# A nanobody against a Barnesiella DUF1573 protein

The starting design is a 121-residue nanobody that rests its three CDR loops and part of its framework against a DUF1573 domain-containing protein from Barnesiella. All structures and outcomes here are computed, so any change in binding is a prediction rather than a measurement.

Target sequence: MKKQLSLLLMLLVSLSLFAGSKGKIAFEATRYDFGYIEESKGVVAHDFEFTNTGKGALIIIDTRSMCGCTASKYSREPIAPGKKGIINVTFDPKGRPGAFRKEIKVYTSAGKSPVKLIVEGVVVPKKQ

Starting nanobody: QVQLQESGGGLVQAGGSLRLSCAASGRTSSIFLMGWYRQAPGKERELVATILSDGDTYYADSVRGRFTIARDNAKNTVYLQMNSLNPEDTAVYYCNAFVGGPNPYLFLQYWGQGTQVTVSS

Co-folded model of the target and the binder:
């Protein structure tokens, strides 16, 4: 009786501690400079690598940008503690000559505040 | 180990409202995130809303301000209140749940079978 109750309590405490823990997202870098890109050469892309440095599962819920010129791809599978994932960000230079700096907000199960990613560079105009 | 059953779909006129329900059964104490996705014909499945076990919510831009996700822990049920519906909300709506356990490397994702929502103009 006492032994079963103690074991059950230890299991419940373990489940509670794990279930209450959140993932934590840590990016290797949050900024990427594409440098000079030709307007006519099409979409460019970069992978932002992250690690789940928390004790619980990490889910990438969504990404948002203010420009239709950027897009993101990511796995919807849970990322376990200590494991890595990526956010693949693309930029379409068509019709956008000149310097650019675009922000992508990454929403995760780690908390309410998104992580901000930045892509930047200079689009070289197409020749006449 | 977790089963999800959606209900509440149907046909509604534009401007109308529907409330979807997703009842979870099985090992529900390990659910740490639930949500709704939708898939319109010829389109990819997209996120609609999520709710975490601590009550934090997230909404897609296309539904923010019109849809509300809520959870009734006593009934292990998640609701999606859909107001101000328009024809572009027409889709099959799927309930989704993420489940953890004492093994932090054994995370599972579960889906319901879906419920049709049709918004006529």
């Amino acid at each position: 009786m006492k032994k079963q109750l103690s074991l059950l309590l230890m299991l419940l405490v373990s489940l509670s501690l794990f279930a209450g823990s959140k993932g934590k997202i840590a990016f290797e870098a949050t900024r990427y400079d594409f440098g000079y890109i030709e307007e006519s050469k099409g979409v460019v892309a970069h992978d932002f690598e992250f690690t789940n440095t928390g004790k619980g599962a990490l889910i990438i819920i969504d990404t948002r940008s203010m420009c239709g010129c950027t897009a993101s791809k990511y796995s919807r599978e849970p990322i376990a503690p200590g494991k890595k994932g990526i956010i693949n960000v693309t930029f379409d230079p068509k019709g956008r000559p000149g310097a650019f700096r675009k922000e992508i907000k990454v929403y995760t199960s780690a908390g309410k505040s998104p992580v901000k990613l930045i892509v930047e560079g200079v689009v070289v105009p197409k020749k006449q | 180990q977790v089963q999800l059953q959606e209900s509440g779909g149907g046909l509604v006129q534009a401007g109308g409202s529907l409330r979807l329900s997703c009842a979870a059964s099985g090992r529900t104490s390990s659910i740490f995130l639930m949500g709704w996705y939708r898939q319109a014909p010829g389109k990819e499945r997209e996120l609609v809303a999520t709710i975490l076990s601590d009550g934090d919510t997230y909404y897609a831009d296309s539904v923010r301000g019109r849809f509300t996700i809520a959870r009734d822990n006593a009934k292990n049920t998640v609701y999606l209140q859909m107001n101000s519906l328009n024809p572009e909300d027409t889709a099959v709506y799927y309930c989704n749940a993420f489940v953890g356990g004492p093994n932090p490397y054994l995370f599972l994702q579960y889906w319901g079978q879906g419920t049709q929502v049709t918004v006529s103009s």

Numbering runs sequentially along each chain, not by an antibody scheme. Residues belong to the nanobody unless marked as the target's.

CDR1 lies on target Ala57, Ile59 and Ile61. CDR2 also covers target Ile61 and forms salt bridges to target Lys22 and Lys112, while CDR3 reaches the target loop around Pro78. Each design is built from and compared with the reference, the best design so far.

## CDR2 and CDR3 at the hydrophobic surface

Q: Thr50 grazes target Ile61, and Leu52 rests on target Ser109. What does T50L/L52S do?

A: It ranks far worse, and no reliable pose emerges. Leucine may crowd position 50, but the two mutations cannot be separated.

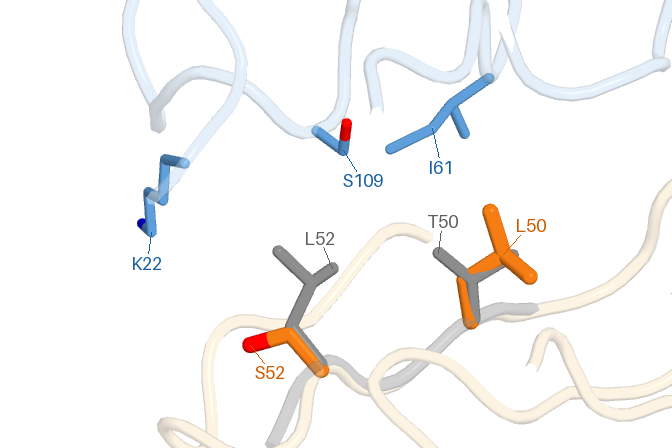
T50L/L52S overlaid on the reference pose near target Lys22, Ile61 and Ser109, with old side chains gray, new ones orange and target residues blue. Only one of the repeated predictions is pictured each time, with dashes for its possible hydrogen bonds; the text follows the consensus of the predictions, so the two can differ.

Q: Pro104 brushes target Phe18, Ala80 and Pro81. Phe107 packs against those and target Gly56, Ala57 and Pro78. How does P104L/F107Y fare?

A: Binding is predicted to be much worse, with no dependable placement. Losing proline may loosen CDR3, or the added hydroxyl may sit poorly among nonpolar neighbors.

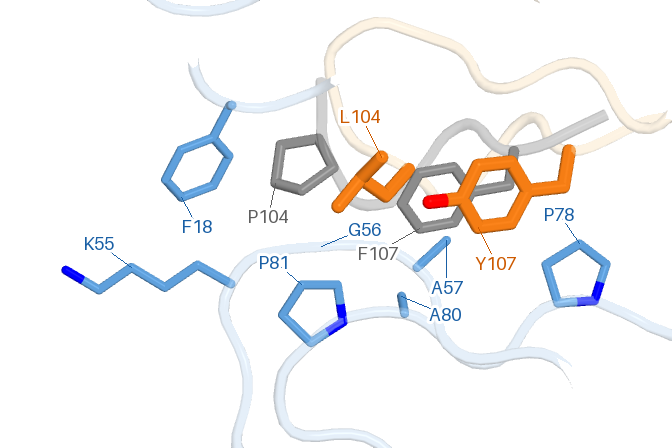
P104L/F107Y near target Phe18, Ala57, Pro78 and Pro81.

Q: Phe98 lies against target Ile59 and Pro78, and Tyr105 against target Ala80. What follows from F98I/Y105F?

A: The design ranks worse and its pose is uncertain. Branched isoleucine may cover this surface less well than a flat ring.

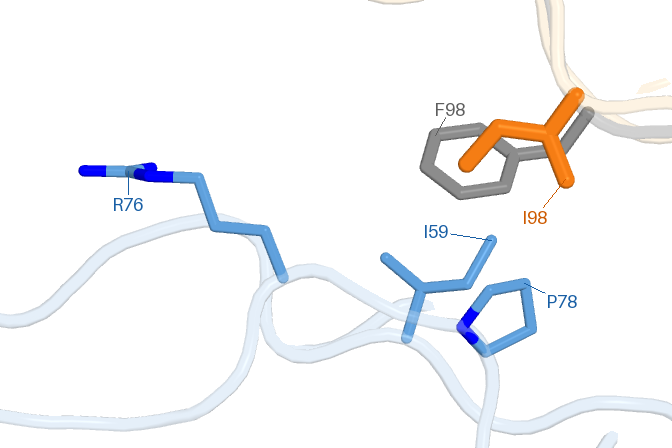
F98I with target Ile59, Arg76 and Pro78.

Q: Return to Pro104 and Phe107, beside target Phe18 and Pro81. What about P104I/F107Y?

A: This pair is predicted to destabilize the complex greatly, and no pose can be trusted. As with P104L/F107Y, proline is lost and tyrosine gained, so either could be responsible.

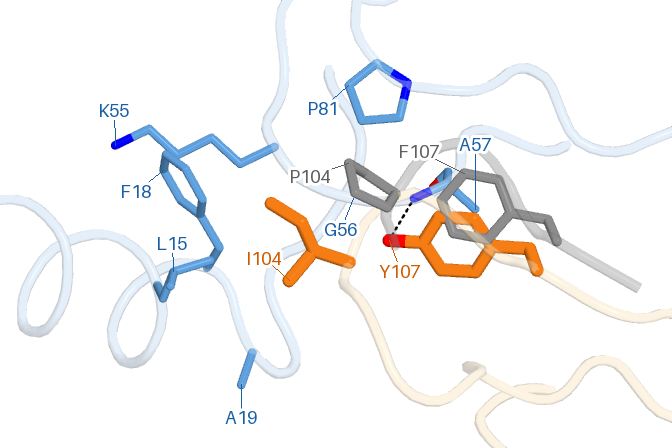
P104I/F107Y near target Phe18, Gly56, Ala57 and Pro81.

## The lysine edge and the central contacts

Q: Asp54 forms a salt bridge with target Lys22, and Asp56 both pairs with and packs against target Lys112. How does D54E/D56W compare?

A: It is predicted to improve binding and becomes the reference. Trp56 lies against target Lys112, Glu54 only grazes target Lys22, and Leu33 leaves target Ile61. A broad ring along lysine's hydrocarbon stem may be worth more than an exposed salt bridge, though neither mutation is tested alone.

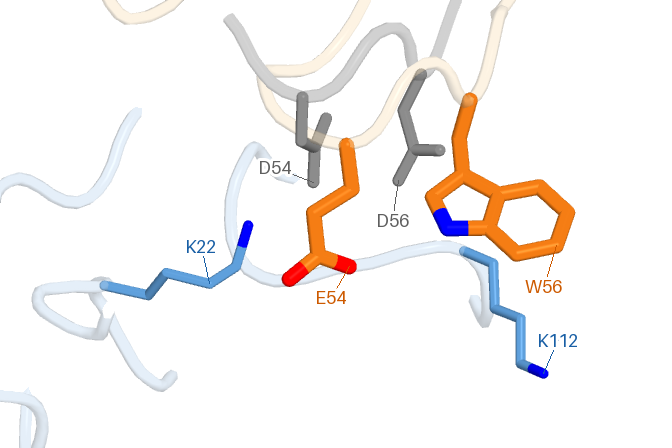
D54E/D56W with target Lys22 and Lys112.

Q: Tyr58 contacts target Ile61 and Tyr107 and hydrogen-bonds to target Asp62. Phe98 covers target Ile59 and Pro78, while Tyr105 now just reaches target Lys83. What comes of Y58I/F98Y/Y105Q?

A: The design ranks better, and all three mutations are carried forward. Ile58 keeps target Ile61 and Tyr107, Leu33 regains target Ile61, and Gln105 has no lasting contact. Tyr98 retains the ring's packing and adds a hydrogen bond to the backbone of target Arg76, a plausible contributor to the gain.

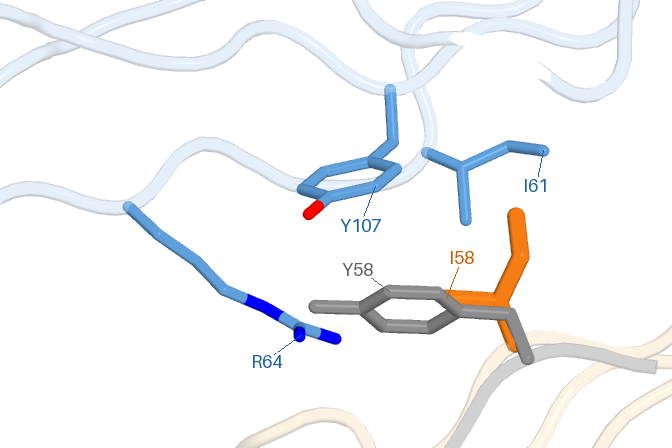
Y58I near target Ile61, Arg64 and Tyr107, with the old nanobody overlaid on the new pose.

Q: In this reference, Glu54 makes a salt bridge to target Lys22, and Phe107 spans target Gly56, Ala57, Pro78, Ala80 and Pro81. What is the effect of E54Q/F107A?

A: A large impairment of binding is predicted, without a credible pose. A charge and most of a hydrophobic side chain disappear together, and either loss could matter.

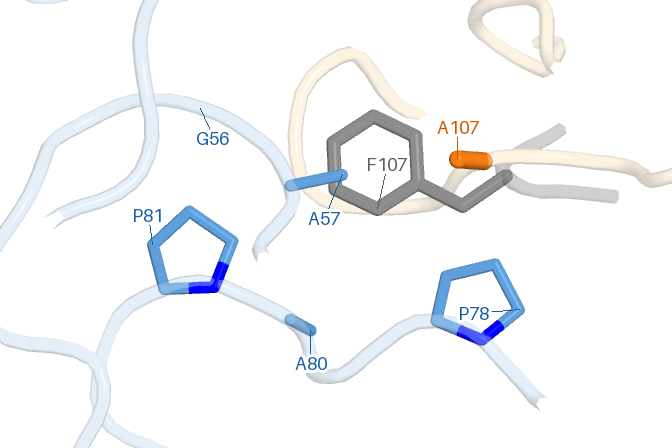
F107A with target Ala57, Pro78, Ala80 and Pro81.

Q: Leu52 sits on target Ser109, and Leu108 hardly reaches target Pro78. Where does L52F/L108V rank?

A: It ranks far worse, with no convincing arrangement. Phenylalanine may be too bulky at 52, although valine could also alter CDR3.

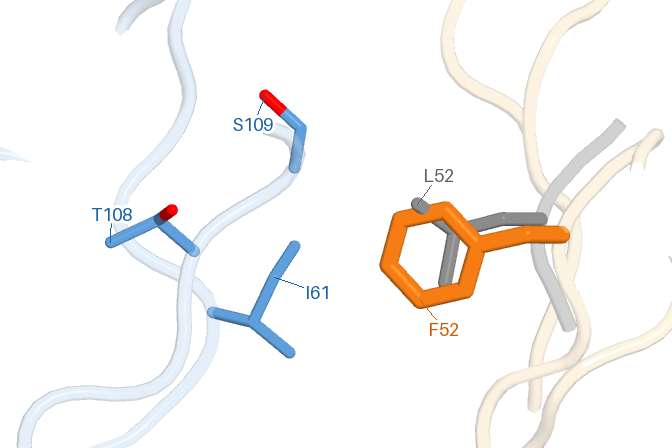
L52F beside target Ile61, Thr108 and Ser109.

Q: Leu33 touches target Ile59 and Ile61, Trp56 covers target Gly111 and Lys112, and Phe107 lies between target Ala57 and Pro78. What happens with L33R/W56L/F107Y?

A: The complex is predicted to be strongly destabilized, and its geometry is unresolved. Placing a charge against isoleucines is probably costly, but the smaller residue at 56 and the recurring tyrosine are also suspects.

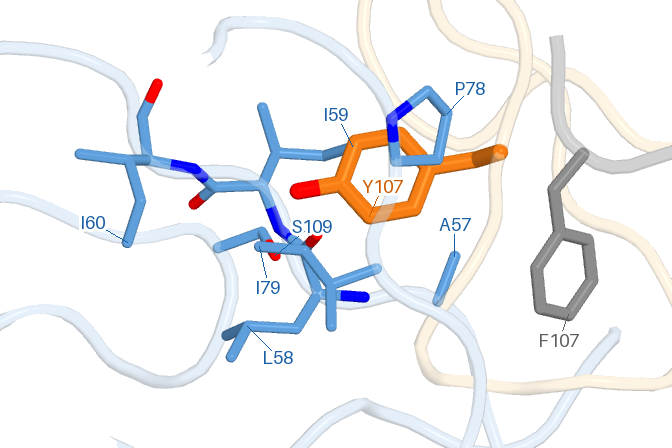
F107Y overlaid on the reference pose near target Ala57, Ile59 and Pro78.

Q: The backbone of Tyr59 hydrogen-bonds to target Arg64. Tyr98 packs against target Ile59 and Pro78 and bonds to the target Arg76 backbone. How does Y59F/Y98I perform?

A: It is predicted to bind worse. Phe59 preserves the backbone bond, whereas Ile98 keeps the packing but cannot bond to target Arg76. Leu33 also loses target Ile61. Position 98 seems the likelier cause, since isoleucine there also accompanied a decline from phenylalanine.

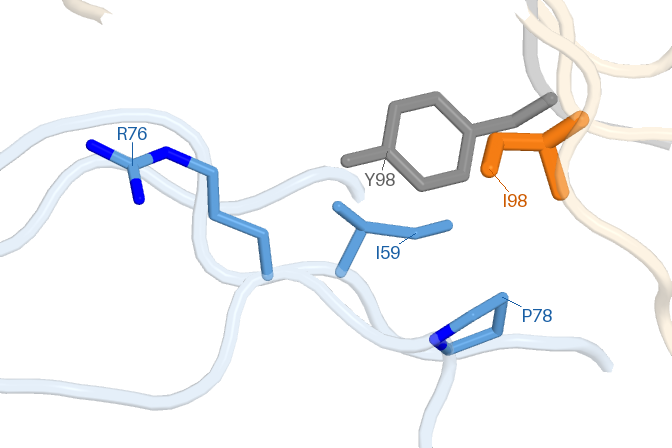
Y98I with target Ile59, Arg76 and Pro78.

Q: With Trp56 on target Gly111 and Lys112, and Tyr98 on target Ile59 and Pro78, what does W56L/Y98R change?

A: The ranking is worse. The nanobody shifts, Leu56 moves to target Ser109, and Leu33 loses both target isoleucines. Arg98 bonds to the backbones of target Ile60 and Ile61 but approaches the like-charged target Arg76. Repulsion and lost packing probably outweigh the new bonds.

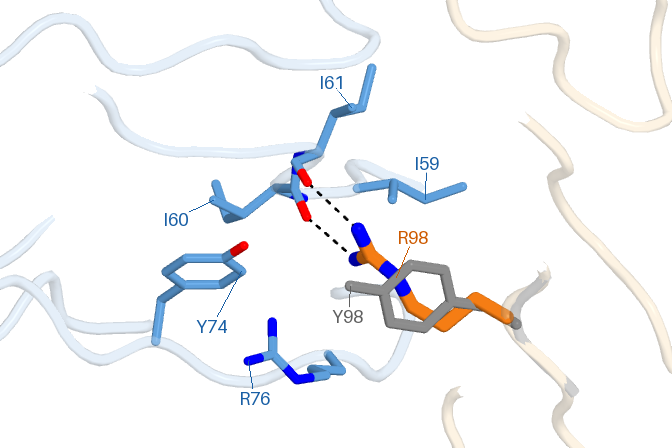
Y98R near target Ile60, Ile61 and Arg76, with the old nanobody overlaid on the new pose.

Q: Leu52 meets target Ser109, and Tyr98 links target Ile59, Arg76 and Pro78. What results from L52F/Y98A?

A: Predicted binding is far worse. Ala98 scarcely reaches target Ile59. Phe52 adds contact with target Ile61, while Leu33 and Thr50 lose theirs. The ring may displace its neighbors, and alanine probably leaves a gap.

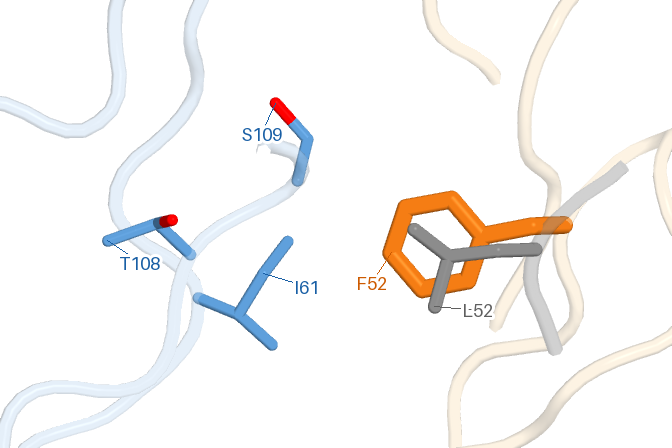
L52F with target Ile61, Thr108 and Ser109.

## CDR1 and the neighboring CDR3

Q: Ser29 has no lasting target contact, Leu33 lies on target Ile59 and Ile61, and the Tyr59 backbone bonds to target Arg64. How does S29I/L33F/Y59H rank?

A: It ranks much worse. Ile29 stays clear of the target and His59 keeps the backbone bond. In a shifted pose, Phe33 trades target Ile61 for target Ser109, and Thr50 also loses target Ile61. This suggests the ring fits poorly at 33.

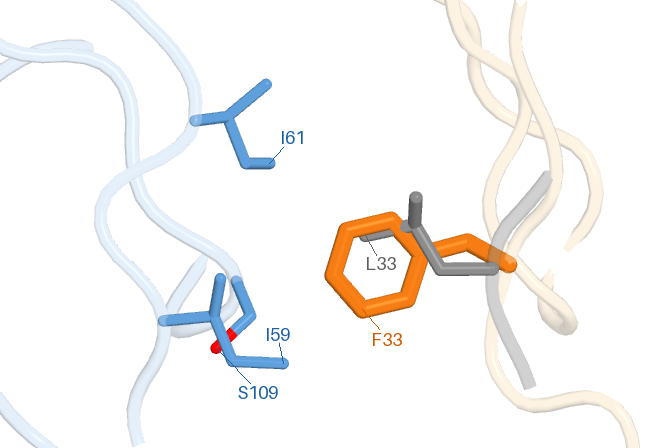
L33F near target Ile59, Ile61 and Ser109, with the old nanobody overlaid on the new pose.

Q: Ser29 sits off the interface, while Phe107 touches target Gly56, Ala57, Pro78, Ala80 and Pro81. What does S29F/F107L bring?

A: It is predicted to stabilize the complex and becomes the reference. Phe29 makes no persistent contact, and Leu107 packs against target Phe18, Ala57 and Pro78. The nanobody moves, and the side chains of Asn96 and Tyr98 gain hydrogen bonds to target Arg76. A compact hydrophobe may permit this seating, though Phe29 could act indirectly.

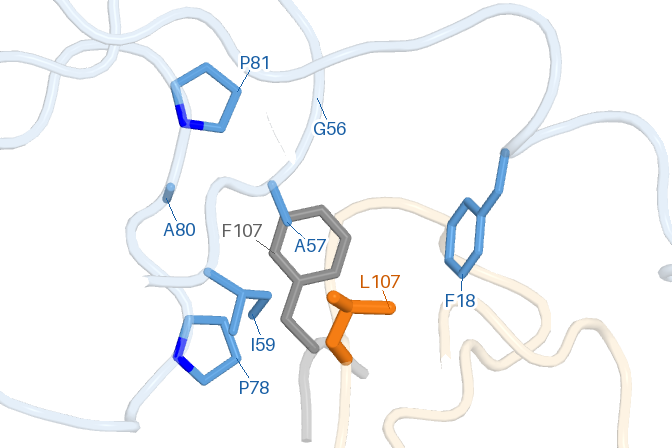
F107L among target Phe18, Ala57, Ile59 and Pro78.

## Around target Arg76

Q: Glu54 now only skims target Lys22, and Gln109 hydrogen-bonds to target Arg76. What is the outcome of E54I/Q109D?

A: The design is predicted to bind far worse and has no trustworthy pose. Aspartate could attract target Arg76 but might be repelled by target Glu77. The modest contacts being replaced do not explain so large a drop.

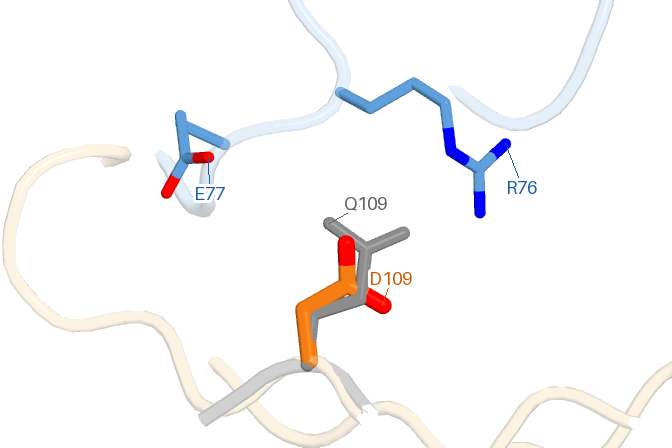
Q109D overlaid on the reference pose beside target Arg76 and Glu77.

Q: Leu52 contacts target Ser109, Leu108 has no steady partner, and Gln109 bonds to target Arg76. How does L52N/L108R/Q109L fare?

A: It ranks about the same, so the reference stays. The pose shifts, Asn52 loses contact, and Arg108 grazes target Pro78. Leu109 packs against target Arg76 and Glu77, perhaps offsetting the lost hydrogen bond.

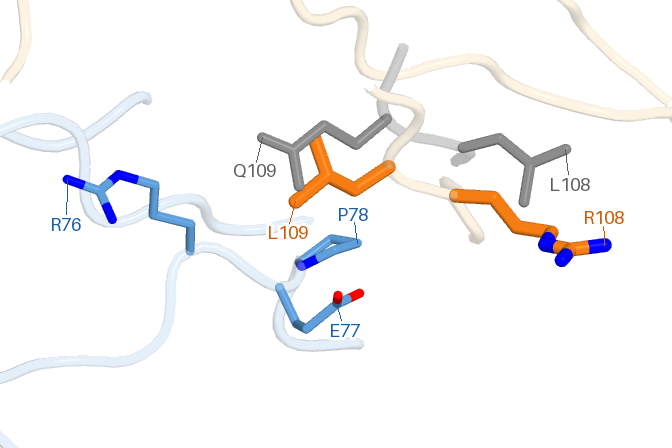
L108R/Q109L with target Arg76, Glu77 and Pro78.

Q: Ser30 brushes target Phe18, Gly100 has no regular contact, and Gln109 bonds to target Arg76. What about S30G/G100Q/Q109L?

A: Predicted binding is essentially unchanged, and the mutations are not kept. Neither Gly30 nor Gln100 holds the target. As the pose shifts, Leu109 and Tyr98 pack against target Arg76, while the side-chain bonds from Asn96 and Tyr98 disappear. Packing seems to substitute for hydrogen bonding.

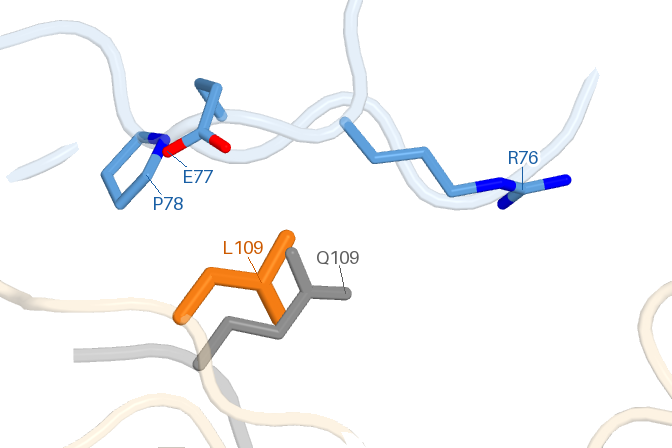
Q109L beside target Arg76, Glu77 and Pro78.

Q: With Leu108 off the target and Gln109 bonded to target Arg76, what does L108R/Q109L do by itself?

A: The ranking barely moves, and the reference is retained. Arg108 skims target Pro78, and the shifted pose again trades bonds to target Arg76 for packing. Since the version with L52N ranks similarly, Leu52's contact appears dispensable in this setting.

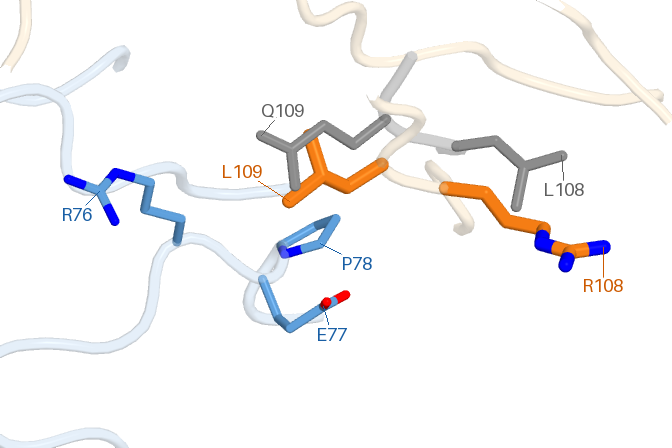
L108R/Q109L near target Arg76, Glu77 and Pro78.

## What this target favors

The best design carries S29F/D54E/D56W/Y58I/F98Y/Y105Q/F107L. It ranks far better than the start, and its predicted interface is of moderate confidence.

Final nanobody: QVQLQESGGGLVQAGGSLRLSCAASGRTFSIFLMGWYRQAPGKERELVATILSEGWTIYADSVRGRFTIARDNAKNTVYLQMNSLNPEDTAVYYCNAYVGGPNPQLLLQYWGQGTQVTVSS

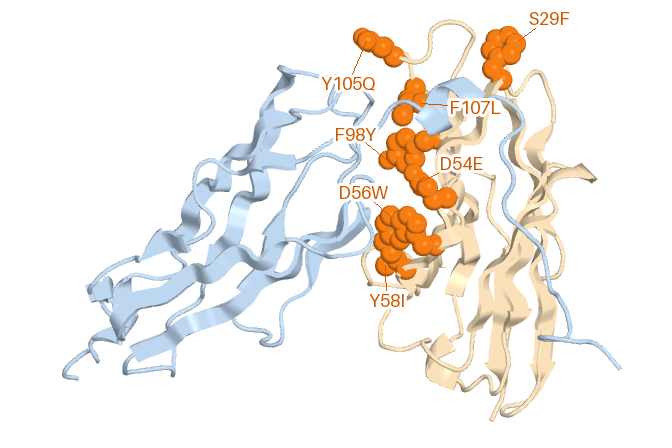
The final complex, with the target pale blue, the nanobody pale orange and side chains that differ from the start as orange spheres.

Because mutations arrive in groups, individual preferences remain inferences. The predictions favor a hydrophobic center: Phe32 and Leu33 on target Ile59, with Leu33, Thr50 and Ile58 around target Ile61. They favor tryptophan at 56 against target Lys112, and leucine at 107 among target Phe18, Ala57 and Pro78. At 98 they favor tyrosine, whose ring covers target Ile59 and Pro78 while its hydroxyl reaches target Arg76. Tyr37, Asn96 and Gln109 also hydrogen-bond to that arginine, although leucine is tolerated at 109.

The predictions disfavor designs with arginine or phenylalanine at 33, phenylalanine at 52, isoleucine, alanine or arginine at 98, and tyrosine or alanine at 107. Designs that replace Pro104 or Glu54 also rank far worse, though always with another mutation that could be the cause.